Scientist: The target is a DUF1971 domain-containing protein from Pseudomonadota.

Target sequence: MSSPQPPDRFYKATPVFDEHTLPDKLRNAHQTKAGTWGVIRVLEGRLRYVIEETQAETVLTPEHPGLVLPGQLHHVEPLGAMRMQVEFYDHPPALDDEA

Starting binder sequence: QRPLTAEQLARFFARQFAFLRYVERSYRDRFPSPEAFRRFRRQVTRVAARQMREALRRFLASRQ

Modelled complex:
Amino acid sequence: MSSPQPPDRFYKATPVFDEHTLPDKLRNAHQTKAGTWGVIRVLEGRLRYVIEETQAETVLTPEHPGLVLPGQLHHVEPLGAMRMQVEFYDHPPALDDEA
Amino acid sequence: QRPLTAEQLARFFARQFAFLRYVERSYRDRFPSPEAFRRFRRQVTRVAARQMREALRRFLASRQ
């Protein structure tokens, strides 16, 4: 029997990265394609999430993922040892425990 | 790190409000219920509001 709720499906996810393997693209200003939402998942540790237009910062943790708005320029920086992964959605993701 | 100008802050706020209106128009009917959409809209609004508060905080700090 199928669930009546739509699945919270991403269409793509990055590999898990750590503070050494996090690609330069993600460390520098970048954005998703039009209509593509992202969720930055922190699996361990802490990650600084920076909005490029304002340089406003938030700290992401396993309890507080980051929402990437379609087309918003941003980057991330490790705050020490960490593991993280980005999920990409072609529809709004479900955010029951917004960070 | 460069300080925000008042013009940059105003443009950012305008962009955030435009984005929230885009969310209303583009996604209202793509949720299984109006309640599910309202829950999502509330969460996106909190994200946008936090970004606006952080931008304002940086602007005010740069005026010191």

Colleague: All structures and effects on binding here are computed predictions, not measurements.

Scientist: The first step changes Q to R at position 43 and E to R at position 54, both in the binder's second helix. What happens?

Colleague: The pair is predicted to improve binding and becomes the running best. R43 still lies against target L95, without glutamine's hydrogen bond to its backbone. Binder position 54 moves from target A56 to T58, where it forms a hydrogen bond. Added positive charge may suit this acidic surface, though this step cannot divide the credit.

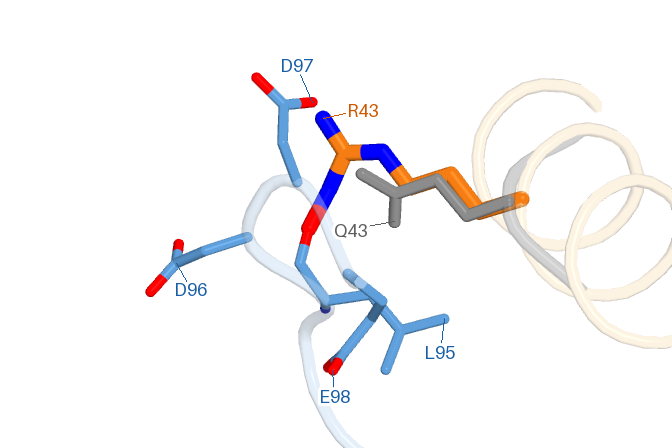
Q to R at position 43 near target L95 and D96, with the old side chain gray, the new one orange and target residues blue. The close-ups each come from a single predicted structure, whose polar contacts are dashed; some don't hold up in repeat predictions, and the text doesn't count them.

Scientist: What about Q to E at position 51, in the same helix?

Colleague: It scores far below the running best. Binder Q51 rests on target I51 and hydrogen-bonds to Q72. With glutamate the binder sits differently, and E51 meets target W37, P70 and the G35 backbone. Glutamate cannot donate a hydrogen bond, and its charge probably fits the original site poorly.

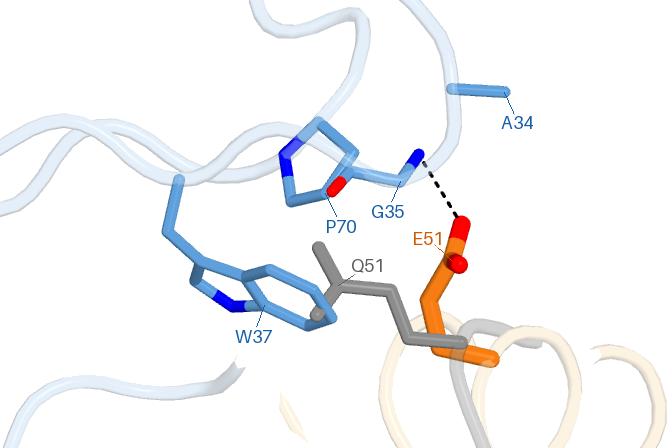
Q to E at position 51 near target G35, W37 and P70, with the old binder overlaid on the new pose.

Scientist: Next come F to V at position 19, in the first helix, and R to M at position 58, in the second.

Colleague: That variant is far inferior by the score, with no reliable placement on the target. In the running best, F19 covers target W37, L69 and P70, while R58 hydrogen-bonds to the target's T54 backbone. Valine may be too small for that hydrophobic patch, but either replacement could contribute.

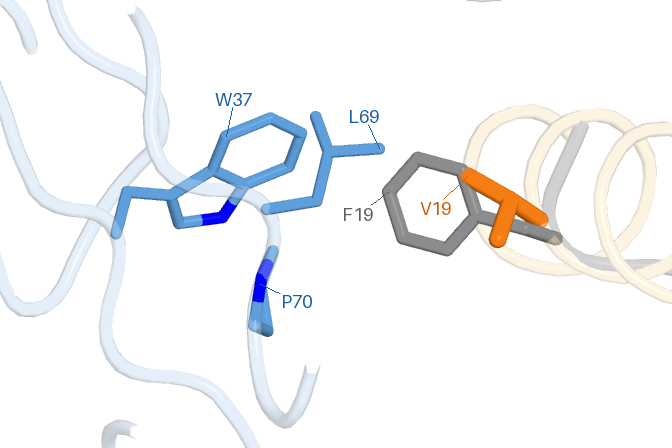
F to V at position 19, overlaid on the earlier pose near target W37, L69 and P70.

Scientist: And F to L at position 19, with Q to R at position 1?

Colleague: These are predicted to impair binding. L19 keeps target L69 but loses W37 and P70. At the binder's tip, either residue only grazes target Q55, so the missing aromatic ring is the likelier cause.

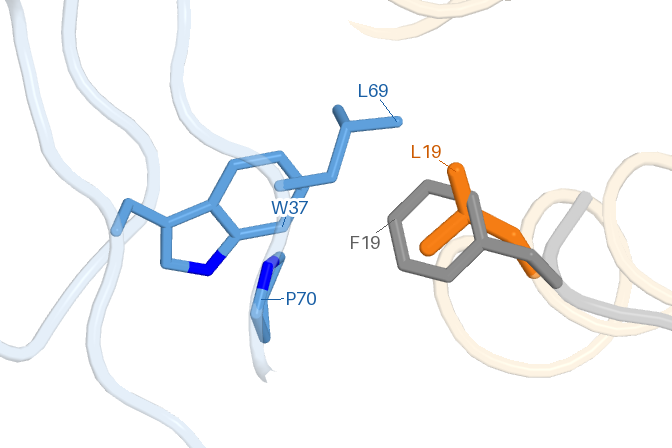
F to L at position 19, beside target W37, L69 and P70.

Scientist: How do Q to G at position 16 and Q to I at position 51 fare?

Colleague: They score far below the running best, and the model cannot settle on a pose. Binder Q16 only brushes target L69 and Q72, but glycine could loosen the first helix. Isoleucine's side chain cannot make Q51's hydrogen bond to target Q72. Both explanations are plausible.

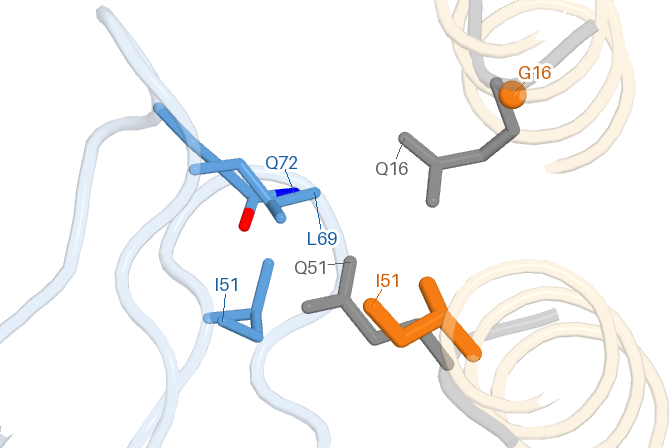
Q to I at position 51 and Q to G at position 16, overlaid on the earlier pose near target I51, L69 and Q72.

Scientist: Take R to Q at position 15 and V to I at position 44.

Colleague: Together they are predicted to impair binding severely, leaving no trustworthy pose. Neutral glutamine cannot keep R15's salt bridge with target E53. V44, in the second helix, sits against target W37, where isoleucine's extra carbon might crowd the fit.

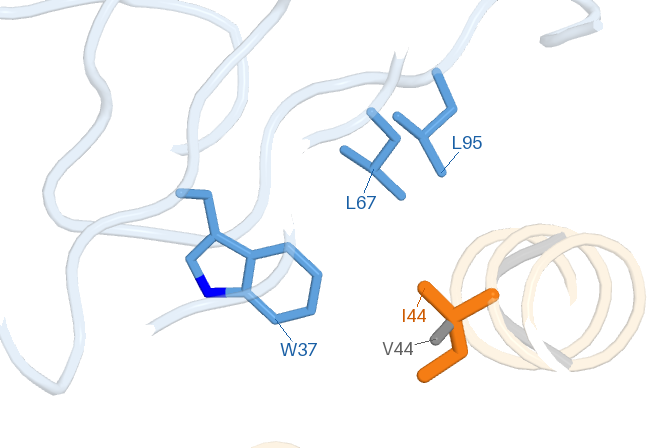
V to I at position 44, overlaid on the earlier pose near target W37, L67 and L95.

Scientist: What follows from F to L at position 12 and Y to L at position 22?

Colleague: The design scores far lower, and its placement is uncertain. Both replacements remove rings from the first helix. F12 lies on target E53 and T54, whereas Y22 hardly reaches target G35. That makes F12 the more obvious loss, although Y22 could support the binder's fold.

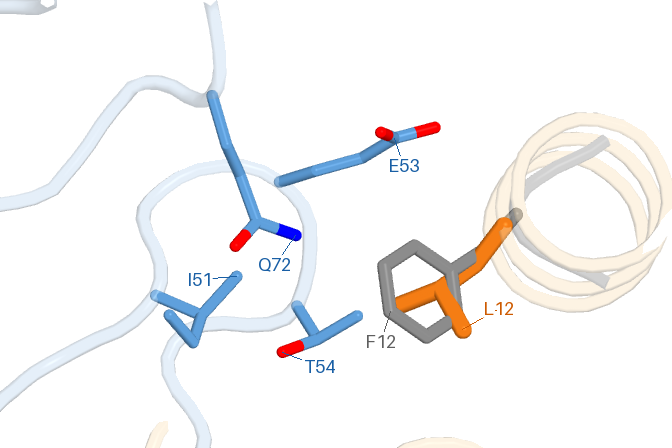
F to L at position 12, overlaid on the earlier pose near target E53 and T54.

Scientist: Now the binder's loops: L to Y at position 4 and F to L at position 31.

Colleague: By the score this is far inferior, with no dependable pose. L4 normally touches target T54, and F31 touches target P92. Tyrosine may be too bulky at the first site, or leucine may poorly replace a ring against proline.

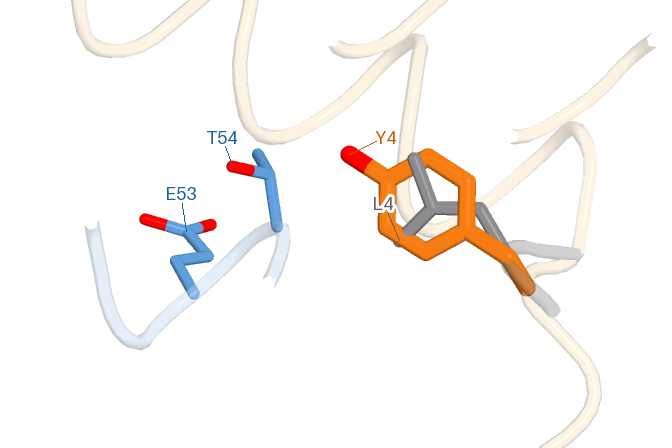
L to Y at position 4, overlaid on the earlier pose near target E53 and T54.

Scientist: What does Q to R at position 8 do by itself?

Colleague: It scores far below the running best. Q8, in the first helix, has no stable target contact, while R8 gains a hydrogen bond to the target's E53 backbone. The contacts do not explain the drop.

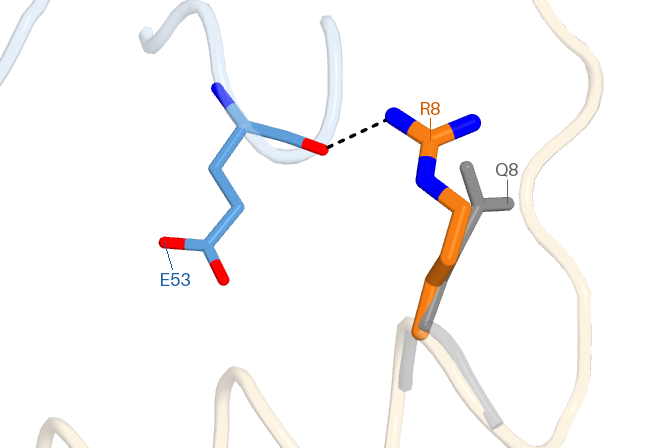
Q to R at position 8, beside target E53.

Scientist: Suppose we take R back to E at position 54.

Colleague: The reversal is predicted to impair binding. The hydrogen bond to target T58 disappears, and glutamate lies against target A56 and E57, where like charges may repel. This isolates position 54 and supports keeping its arginine.

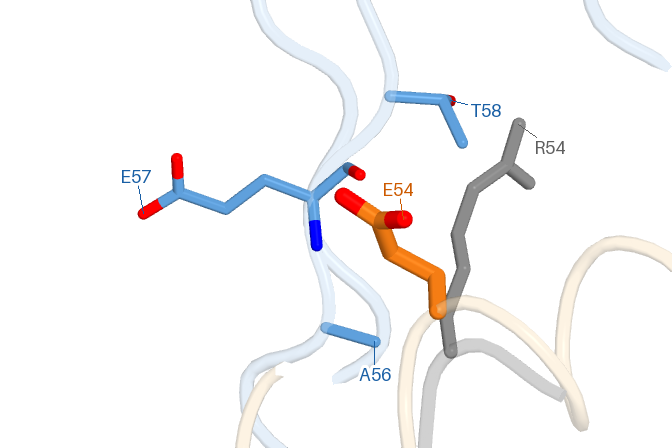
R to E at position 54, beside target A56, E57 and T58.

Scientist: How about R to K there, with A to P at position 55?

Colleague: That combination is far inferior by the score and yields no convincing pose. Lysine keeps the charge but may miss arginine's bond to target T58. Binder A55 nestles against target T54, and proline probably distorts the helix there, so lysine alone cannot be judged.

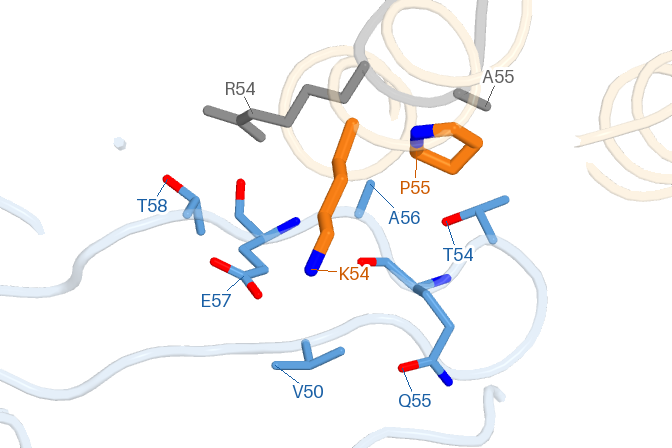
R to K at position 54 and A to P at position 55, overlaid on the earlier pose near target T54 through T58.

Scientist: Then F to Y at position 31 and R to V at position 58?

Colleague: This variant scores above the running best and takes its place. Y31 has only a glancing contact with target P92. V58 keeps target A56 but gives up arginine's contact with Q55 and its bond to the T54 backbone. A compact side chain may suit A56, but the thinner contacts do not explain the gain, and neither replacement is isolated.

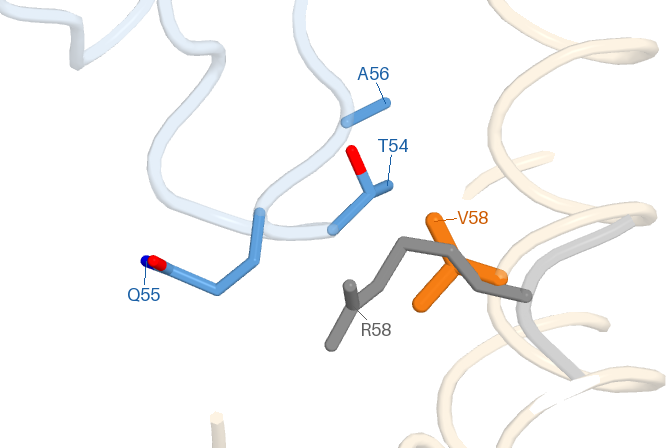
R to V at position 58, beside target T54, Q55 and A56.

Scientist: From there, what about F to W at position 40 and V back to R at position 58?

Colleague: They are predicted to impair binding greatly, and no pose is well supported. F40, in the second helix, fits against target W37 and P92, where tryptophan may be too large. Arginine also replaces the compact contact with target A56, but earlier designs accommodate it, which points tentatively to W40.

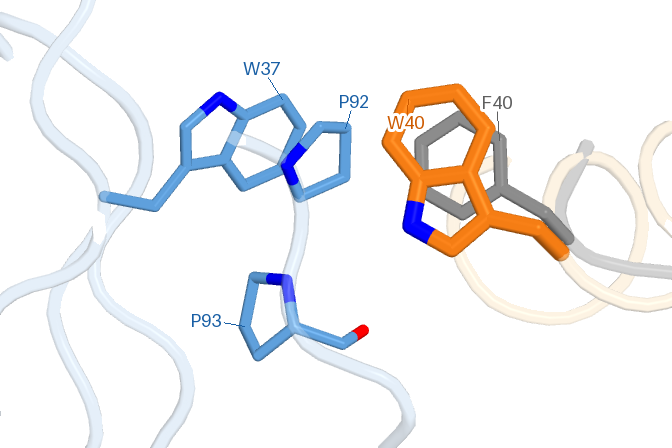
F to W at position 40, overlaid on the earlier pose near target W37, P92 and P93.

Scientist: And F to M at position 40, alone?

Colleague: Methionine is superior by the score, giving a new running best. M40 keeps target P92 and releases W37. Binder Y27 gains target H91 and R43 gains target A94, while R43 and R50 lose hydrogen bonds to the target's L95 and E98 backbones. A slimmer, flexible side chain may let this target loop settle differently.

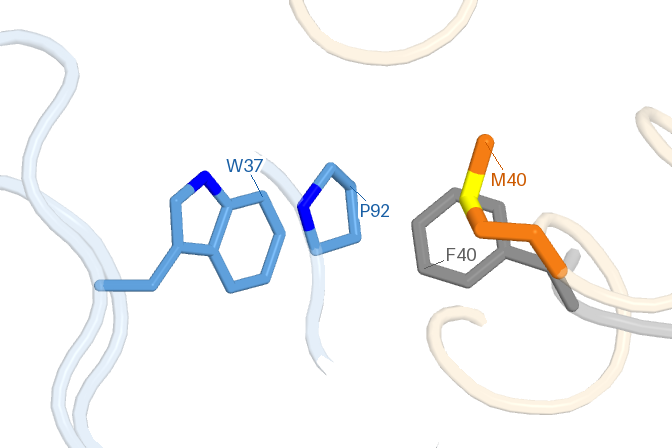
F to M at position 40, beside target W37 and P92.

Scientist: What happens with P to L at position 32 and M to W at position 40?

Colleague: The result scores far below the running best and lacks a credible pose. Binder P32 makes no lasting target contact, though it may shape its own loop. Tryptophan again could crowd target P92, but both tests of it include another replacement.

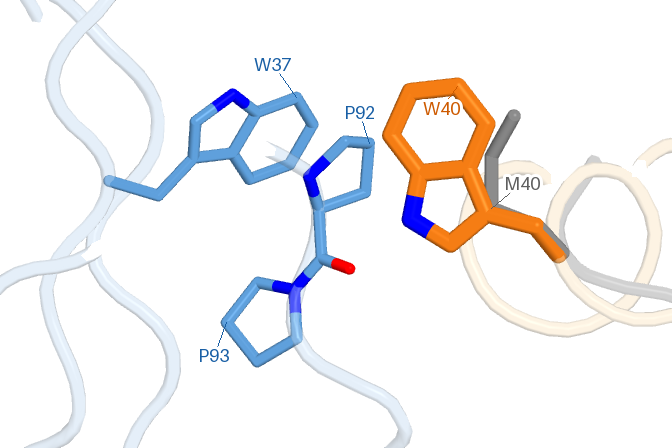
M to W at position 40, overlaid on the earlier pose near target W37, P92 and P93.

Scientist: And F to M at position 12?

Colleague: That alone is predicted to impair binding sharply, leaving the placement unresolved. Methionine probably cannot reproduce phenylalanine's flat face against target E53 and T54, which also fits the earlier result with leucine.

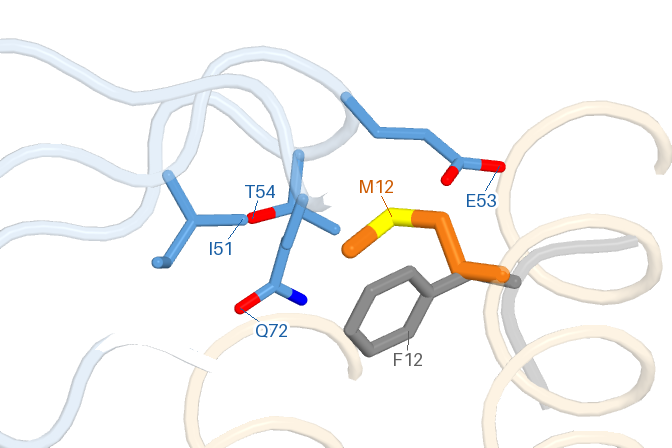
F to M at position 12, overlaid on the earlier pose near target E53 and T54.

Scientist: Which design is best overall?

Colleague: The one carrying Y31, M40, R43, R54 and V58. It scores far above the start, with a confidently predicted interface.

Final binder sequence: QRPLTAEQLARFFARQFAFLRYVERSYRDRYPSPEAFRRMRRRVTRVAARQMRRALRVFLASRQ

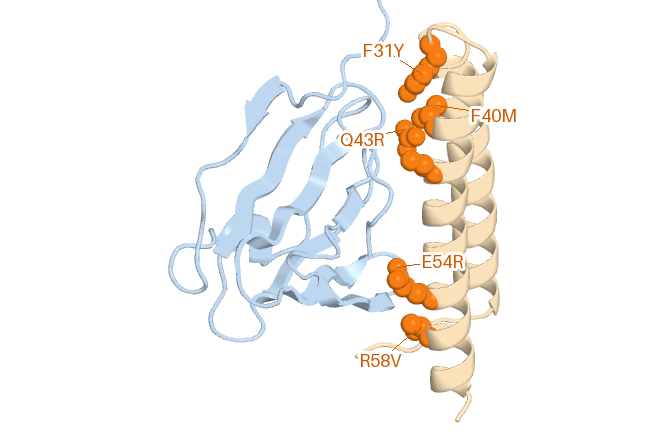
The final complex, with the target pale blue, the binder pale orange and side chains that differ from the start as orange spheres.

Scientist: So what does this target want from a binder?

Colleague: The predictions favor hydrophobic cover around target W37, supplied by binder F19, V23, V44 and Y27, which also hydrogen-bonds to it. They favor phenylalanine at position 12 against target E53 and T54, flexible methionine at 40 against target P92, and small A55 and V58 against target T54 and A56.

Among polar contacts, they favor neutral Q51 bonding to target Q72 and R54 bonding to target T58. Binder R15 and R50 form salt bridges with target E53 and E98, although neither is tested alone.

They argue against glutamate at binder positions 51 and 54, methionine at 12, and arginine at 8, so positive charge does not help everywhere. On evidence from paired replacements only, they also suggest avoiding smaller side chains at 19, tryptophan at 40, and glycine or proline within the helices.